Interviewer: What is the target, and where is the site?

Designer: It is a bacterial DUF1064 domain-containing protein. The site spans a helix, strands and connecting loops, mixing hydrophobic and charged side chains. All structures and binding outcomes here are computed predictions, not measurements.

Interviewer: The target sequence is: MVKREGVDRMLALGRLKTGEMNKTEAAYAERLRALQSAGEIQWHRFEGLKLRLADNTFYTPDFAVMAADGVMECHEVKGHWQDDARAKIKIAAAMYPFRFIAVKVRRKRDGGGWEVEEF

The starting binder, a nanobody, is: QVQLQESGGGLVQPGGSLRLSCAASGFISIIGVMSWVRQAPGEGREWVSSIDIGRGSTYYADSVKGRFTIARDNVKNTLYLLMDSLKSDDTAVYYCAKSNTDNPYDRDYKYWGQGTQVTVSS

Numbering is sequential along each chain, with no antibody scheme. Would the binder replacements p.Gly54Ile and p.Asp102Phe be a step backward?

Designer: Gly54 in CDR2 lies lightly against the target's helix. Asp102 in CDR3 salt-bridges target Arg31 and pairs backbones with target Trp114. Yes, predicted binding worsens greatly, and no reliable pose emerges. Crowding or the lost charge could be responsible.

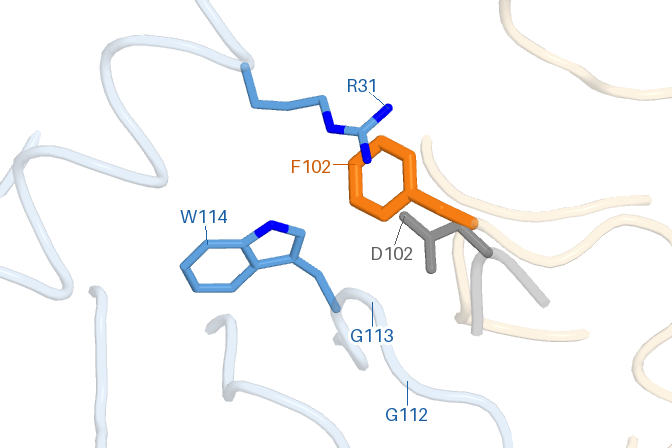
The p.Asp102Phe replacement near target Arg31 and Trp114, with the old side chain gray, the new orange and target residues blue. Throughout, dashed lines are the polar contacts of just the one model drawn; only those that persist from model to model count as bonds in the text.

Interviewer: Is the p.Asn100Glu candidate going to bind worse?

Designer: Asn100 in CDR3 hydrogen-bonds to the target's Val116 backbone and to its Glu118. Yes, it is predicted to bind worse than the start, with an uncertain placement. Glutamate probably cannot reproduce the amide's bonds, and may repel that target acid.

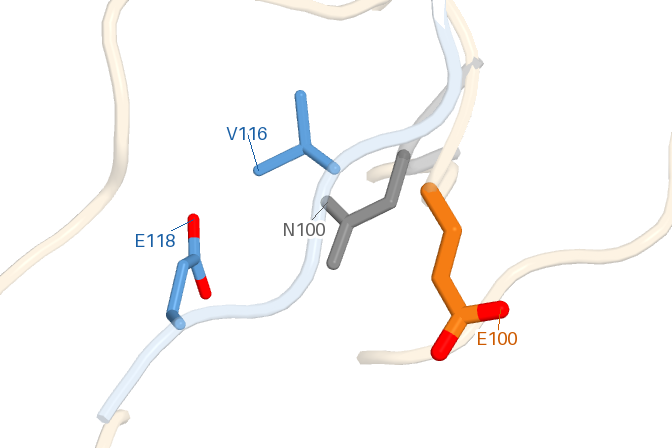
The p.Asn100Glu replacement beside target Val116 and Glu118.

Interviewer: Do p.Val33Thr and p.Gly54Ala make the binder stick better?

Designer: Val33 in CDR1 has no steady target contact, while Gly54 skims the target's helix. No, predicted binding is worse. There is no dependable pose, and the sparse original contacts do not explain the loss.

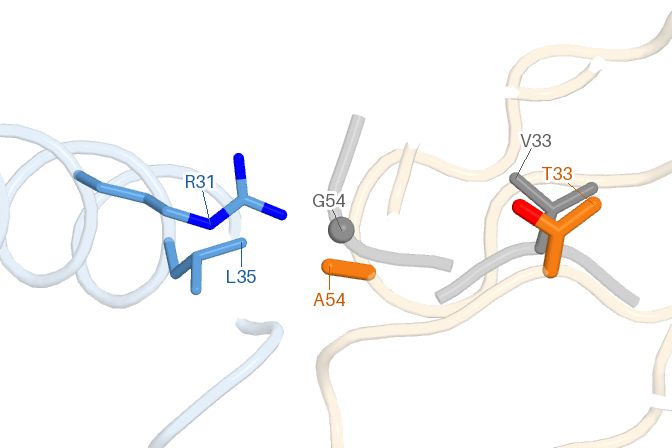
The p.Gly54Ala and p.Val33Thr replacements with target Arg31 and Leu35.

Interviewer: Were the binder to carry p.Ile53Pro, how would it fare?

Designer: Ile53 in CDR2 only grazes target Glu40. The candidate is predicted to be on par with the start, which is kept. Proline grazes the same residue, and small gains and losses elsewhere seem to cancel.

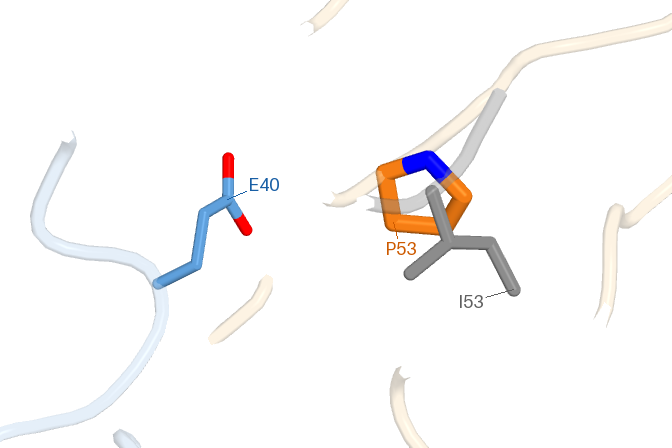
The p.Ile53Pro replacement next to target Glu40.

Interviewer: Stronger or weaker with p.Ser29Arg and p.Arg55Asp?

Designer: Ser29 in CDR1 hydrogen-bonds to target Glu118, and Arg55 in CDR2 sits near the like-charged target Arg31. Much weaker, in the prediction, with no settled pose. Both new charges look complementary, but arginine may not fit where serine does.

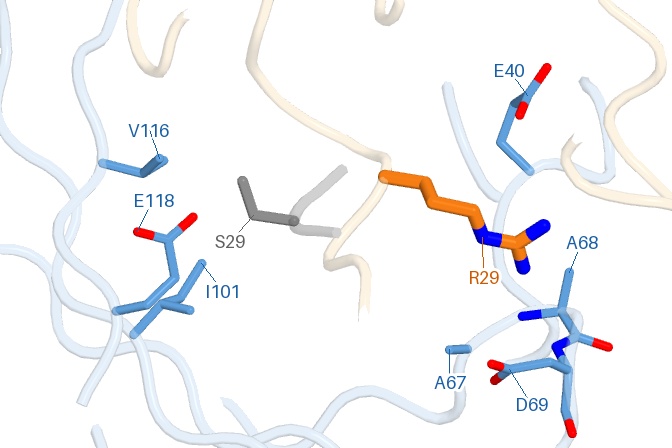
The p.Ser29Arg replacement with target Ile101, Val116 and Glu118.

Interviewer: Should I prioritize p.Thr101Trp with p.Asn103Asp?

Designer: In CDR3, Thr101 rests against target Arg106 and Glu115, while Asn103 brushes target residues 110 to 112. Yes, predicted binding rises, making this the best design so far. Trp101 lies against the target's Arg106, Asp110 and Gly111 and hydrogen-bonds to its Gly112 backbone. Binder Asp103 has no steady contact, and Asp52 loses its salt bridge to target Arg31. The broad ring plausibly helps, though the replacements are not separated.

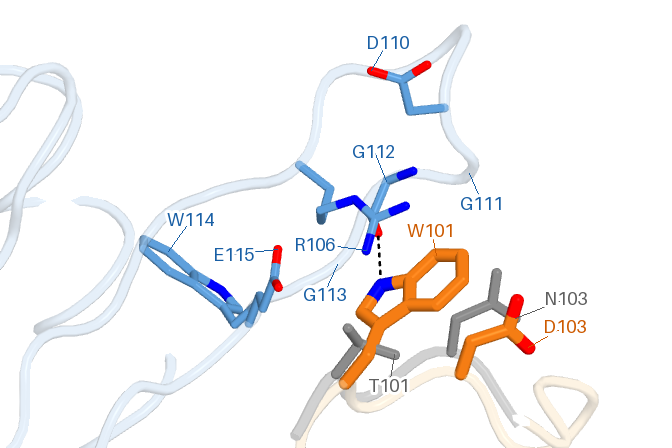
The p.Thr101Trp and p.Asn103Asp replacements with target Arg106, Asp110, Gly111 and Gly112.

Interviewer: With both carried forward, would p.Ile30Tyr be a step backward?

Designer: Ile30 in CDR1 nestles against target Leu35 and His75. Yes, predicted binding worsens sharply. Tyrosine keeps those contacts, reaches target Ile41 and hydrogen-bonds to target Glu73 and, through its backbone, Arg31. Binder Asn74 loses a bond to target Gly39, but the contacts hardly explain such a fall.

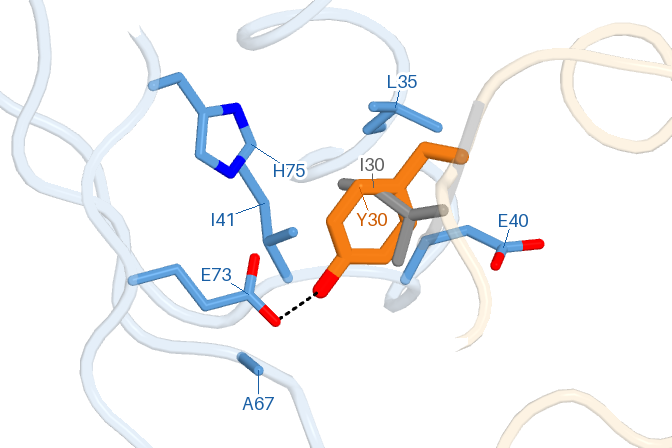
The p.Ile30Tyr replacement among target Leu35, Ile41, Glu73 and His75.

Interviewer: Is the p.Ile31Tyr candidate going to bind worse?

Designer: Ile31 in CDR1 sits on target Trp114 and Val116. Yes, far worse by prediction, with no trustworthy pose. That hydrophobic patch may lack room for a large ring with a polar tip.

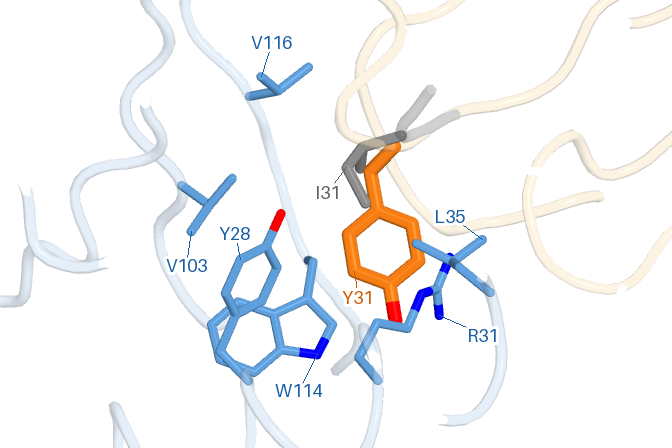
The p.Ile31Tyr replacement laid onto the earlier pose, near target Trp114 and Val116.

Interviewer: Do p.Phe27Trp and p.Asp102Met make it stick better?

Designer: Phe27 in CDR1 lies against target Glu73, Arg99, Ile101 and Glu118, and Asp102 bridges to target Arg31. No, modelled binding is far worse and the placement unresolved. The larger ring may fit poorly, or the missing acid may be the cost.

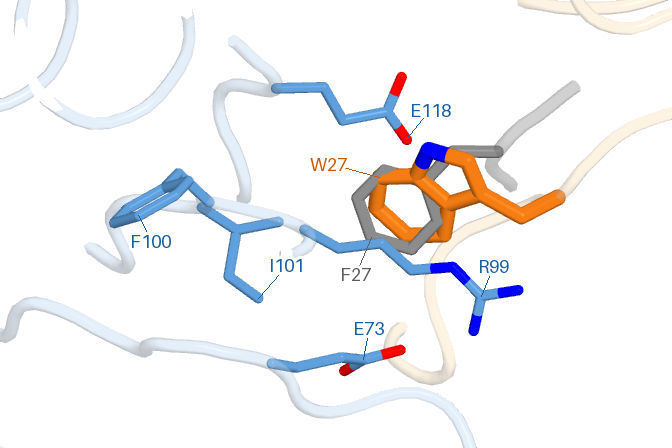
The p.Phe27Trp replacement with target Glu73, Arg99, Ile101 and Glu118.

Interviewer: How would p.Asp52Gly fare against the best design so far?

Designer: Asp52 in CDR2 now makes only glancing contact with target Arg31. The candidate is expected to fare far worse, and has no clear pose. Contacts do not explain this; glycine may loosen the loop.

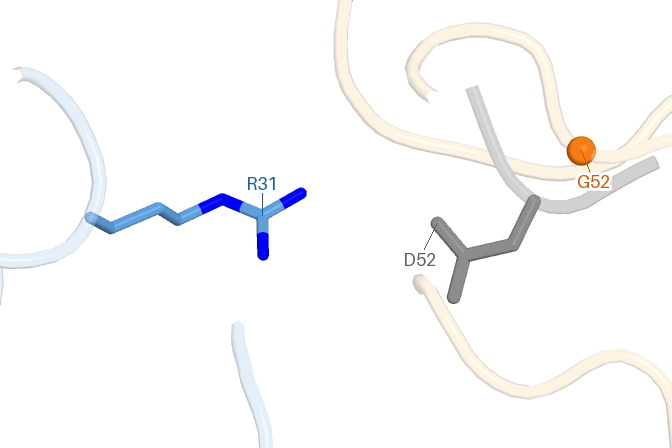
The p.Asp52Gly replacement near target Arg31.

Interviewer: Pick the word for p.Ile30Arg: stronger or weaker?

Designer: Ile30 still touches target Leu35 and His75. Stronger, as predicted, so this replacement is carried forward. Arg30 salt-bridges target Glu40 and hydrogen-bonds to its backbone, apparently outweighing the like charge of nearby target Arg99. Binder Ile53 also settles against that glutamate, and binder Asn74 bonds to the target's Ala38 backbone.

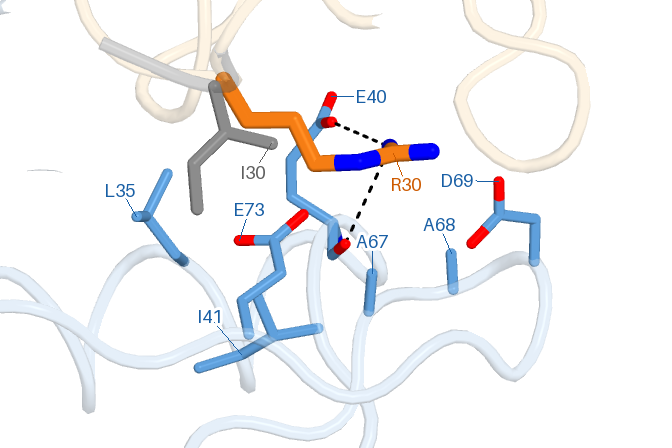
The p.Ile30Arg replacement with target Leu35, Glu40 and Glu73.

Interviewer: Should I prioritize a candidate combining p.Gly54Pro, p.Arg55Asn, p.Asn100Thr and p.Lys110Glu?

Designer: Gly54 and Arg55 face the target's helix, Asn100 bonds to target Val116 and Glu118, and Lys110 in CDR3 salt-bridges that same glutamate. No, predicted binding falls steeply, leaving no credible pose. The charge reversal is one suspect, but any of the replacements could contribute.

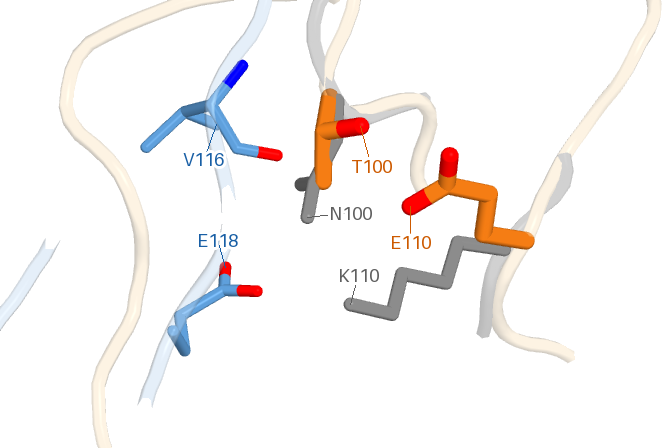
The p.Asn100Thr and p.Lys110Glu replacements laid onto the earlier pose, beside target Val116 and Glu118.

Interviewer: Would p.Ser29Arg with p.Ile31Val be a step backward?

Designer: Ser29 touches target Val116 and bonds to target Glu118, while Ile31 covers target Trp114 and Val116. Yes, a large predicted step backward, with the pose in doubt. Arginine may again be too bulky, or valine may leave the patch underfilled.

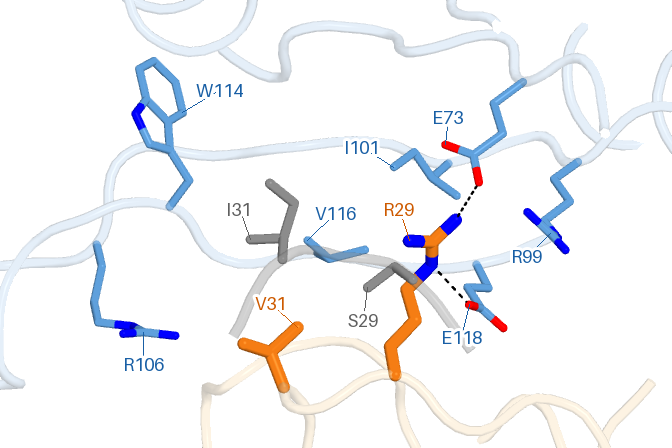
The p.Ser29Arg and p.Ile31Val replacements with target Trp114, Val116 and Glu118.

Interviewer: Is p.Ile28Arg going to bind worse?

Designer: Ile28 in CDR1 scarcely meets target Glu118. Yes, computed binding is far worse, without a reliable placement. So slight a contact cannot explain it, though isoleucine might support the loop's shape.

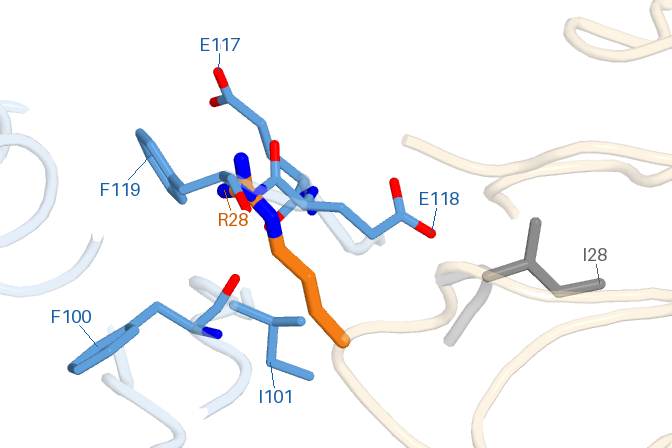
The p.Ile28Arg replacement laid onto the earlier pose, near target Glu117, Glu118 and Phe119.

Interviewer: Do p.Asp52Ile, p.Ile53Pro, p.Arg55Val and p.Asp102Glu together make it stick better?

Designer: In the best design so far, Asp52 and Asp102 both salt-bridge target Arg31, Arg55 puts a like charge near it, and Ile53 touches target Glu40. Yes, predicted binding improves, and all are carried forward. Glu102 keeps the salt bridge and the backbone pairing with target Trp114. The Pro53 backbone bonds to target Arg31, which Ile52 and Val55 merely brush. Binder Ser29 loses a bond to target Glu118, and Trp101 leaves target Asp110. Relief of charge repulsion may help, but no single replacement can take the credit.

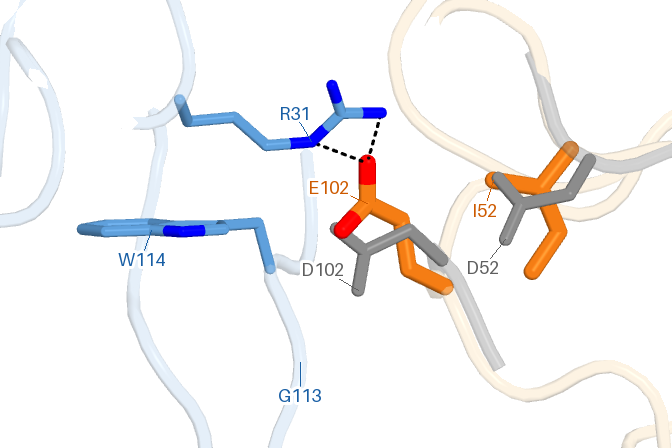
The p.Asp102Glu and p.Asp52Ile replacements with target Arg31, Gly113 and Trp114.

Interviewer: Were that design to carry p.Arg30His and p.Glu102Val, how would it fare?

Designer: Arg30 pairs with target Glu40, and Glu102 with target Arg31. Far worse, the prediction says, with no convincing pose. Neither new side chain is likely to sustain the salt bridge it inherits.

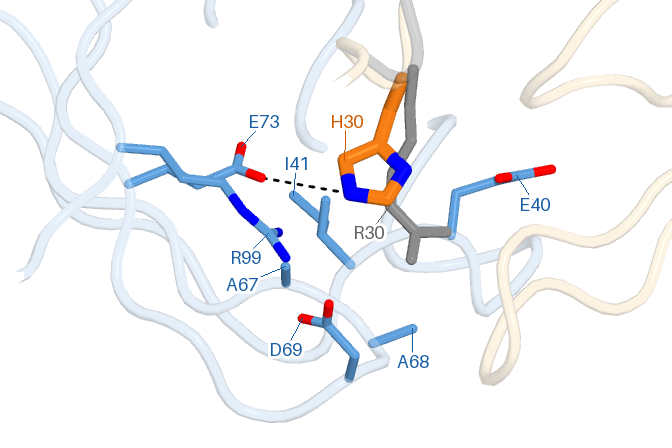
The p.Arg30His replacement with target Glu40, Glu73 and Arg99.

Interviewer: Stronger or weaker with p.Asn100Tyr?

Designer: Asn100 still hydrogen-bonds to target Val116 and Glu118. Predicted binding is weaker. Tyrosine only skims target residues 114 to 116, the hydrogen bonds vanish, and binder Ile31 shifts from the target's Trp114 toward its helix. A compact amide seems better suited to this strand.

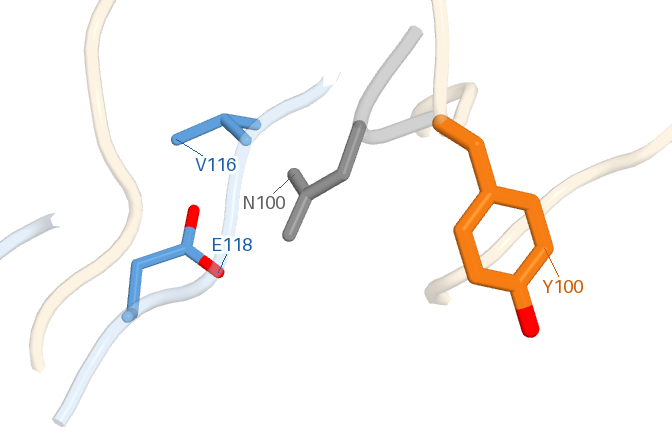
The p.Asn100Tyr replacement beside target Val116 and Glu118.

Interviewer: Should I prioritize p.Arg30Ile, p.Gly54Ala, p.Asn100Leu and p.Trp101Tyr together?

Designer: Arg30 bridges to target Glu40, Gly54 skims the target's helix, Asn100 bonds to its strand, and Trp101 to its Gly112 backbone. No, predicted binding falls. Ile30 touches target Glu40, Ala54 meets target Arg31, Leu100 keeps the backbone pairing with target Val116, and Tyr101 rests on target Arg106 and Glu115. Packing survives, so the lost polar bonds are a likely cause.

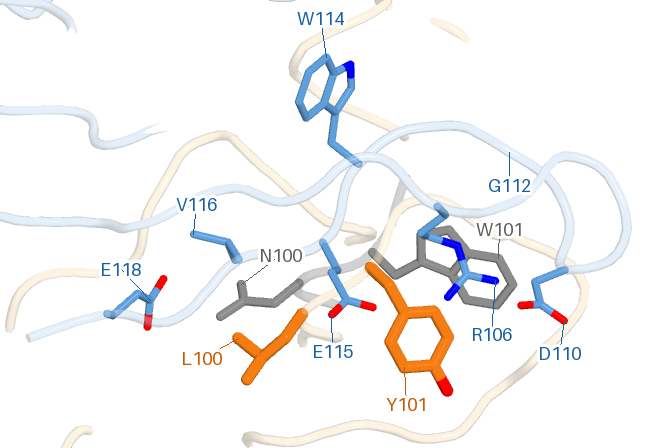
The p.Trp101Tyr and p.Asn100Leu replacements with target Arg106, Glu115 and Val116.

Interviewer: Which design is best overall?

Designer: The one carrying p.Ile30Arg, p.Asp52Ile, p.Ile53Pro, p.Arg55Val, p.Thr101Trp, p.Asp102Glu and p.Asn103Asp. It is predicted to bind far better than the start, with a confidently modelled interface.

Its sequence is: QVQLQESGGGLVQPGGSLRLSCAASGFISRIGVMSWVRQAPGEGREWVSSIIPGVGSTYYADSVKGRFTIARDNVKNTLYLLMDSLKSDDTAVYYCAKSNWEDPYDRDYKYWGQGTQVTVSS

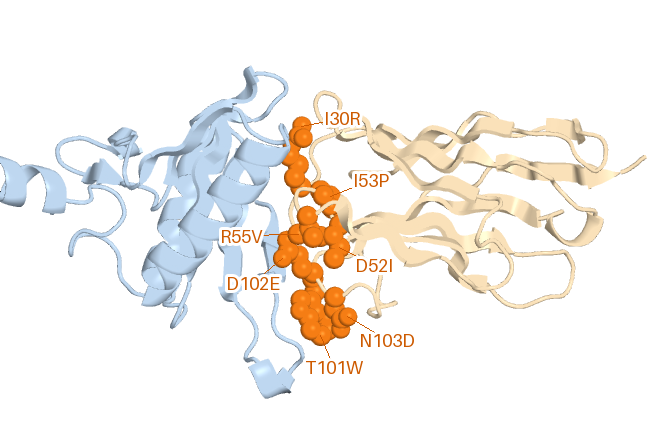
The whole final complex, with the target pale blue, the binder pale orange and side chains that differ from the start as orange spheres.

Interviewer: What does this target want from a binder?

Designer: The predictions favor a CDR3 that pairs backbones with target Trp114 and Val116. On the binder, that goes with a small amide at 100, tryptophan at 101 against the target's glycine-rich loop, and an acid at 102 facing target Arg31.

In CDR1, they favor arginine at 30, which joins framework Arg72 in pairing with target Glu40. They also favor keeping aromatic Phe27, small polar Ser29 and hydrophobic Ile31, along with CDR3's Lys110 and Tyr111 at target Glu118. In CDR2, the best design presents uncharged side chains to target Arg31 and retains Gly54, although that glycine is only ever replaced alongside other residues.

They disfavor tyrosine at binder positions 30 and 31, replacing Asn100, and the combinations that remove the acid at 102 or put arginine at 29. Glycine at 52 and arginine at 28 also fare badly, so a binder residue with little target contact is not necessarily free to change.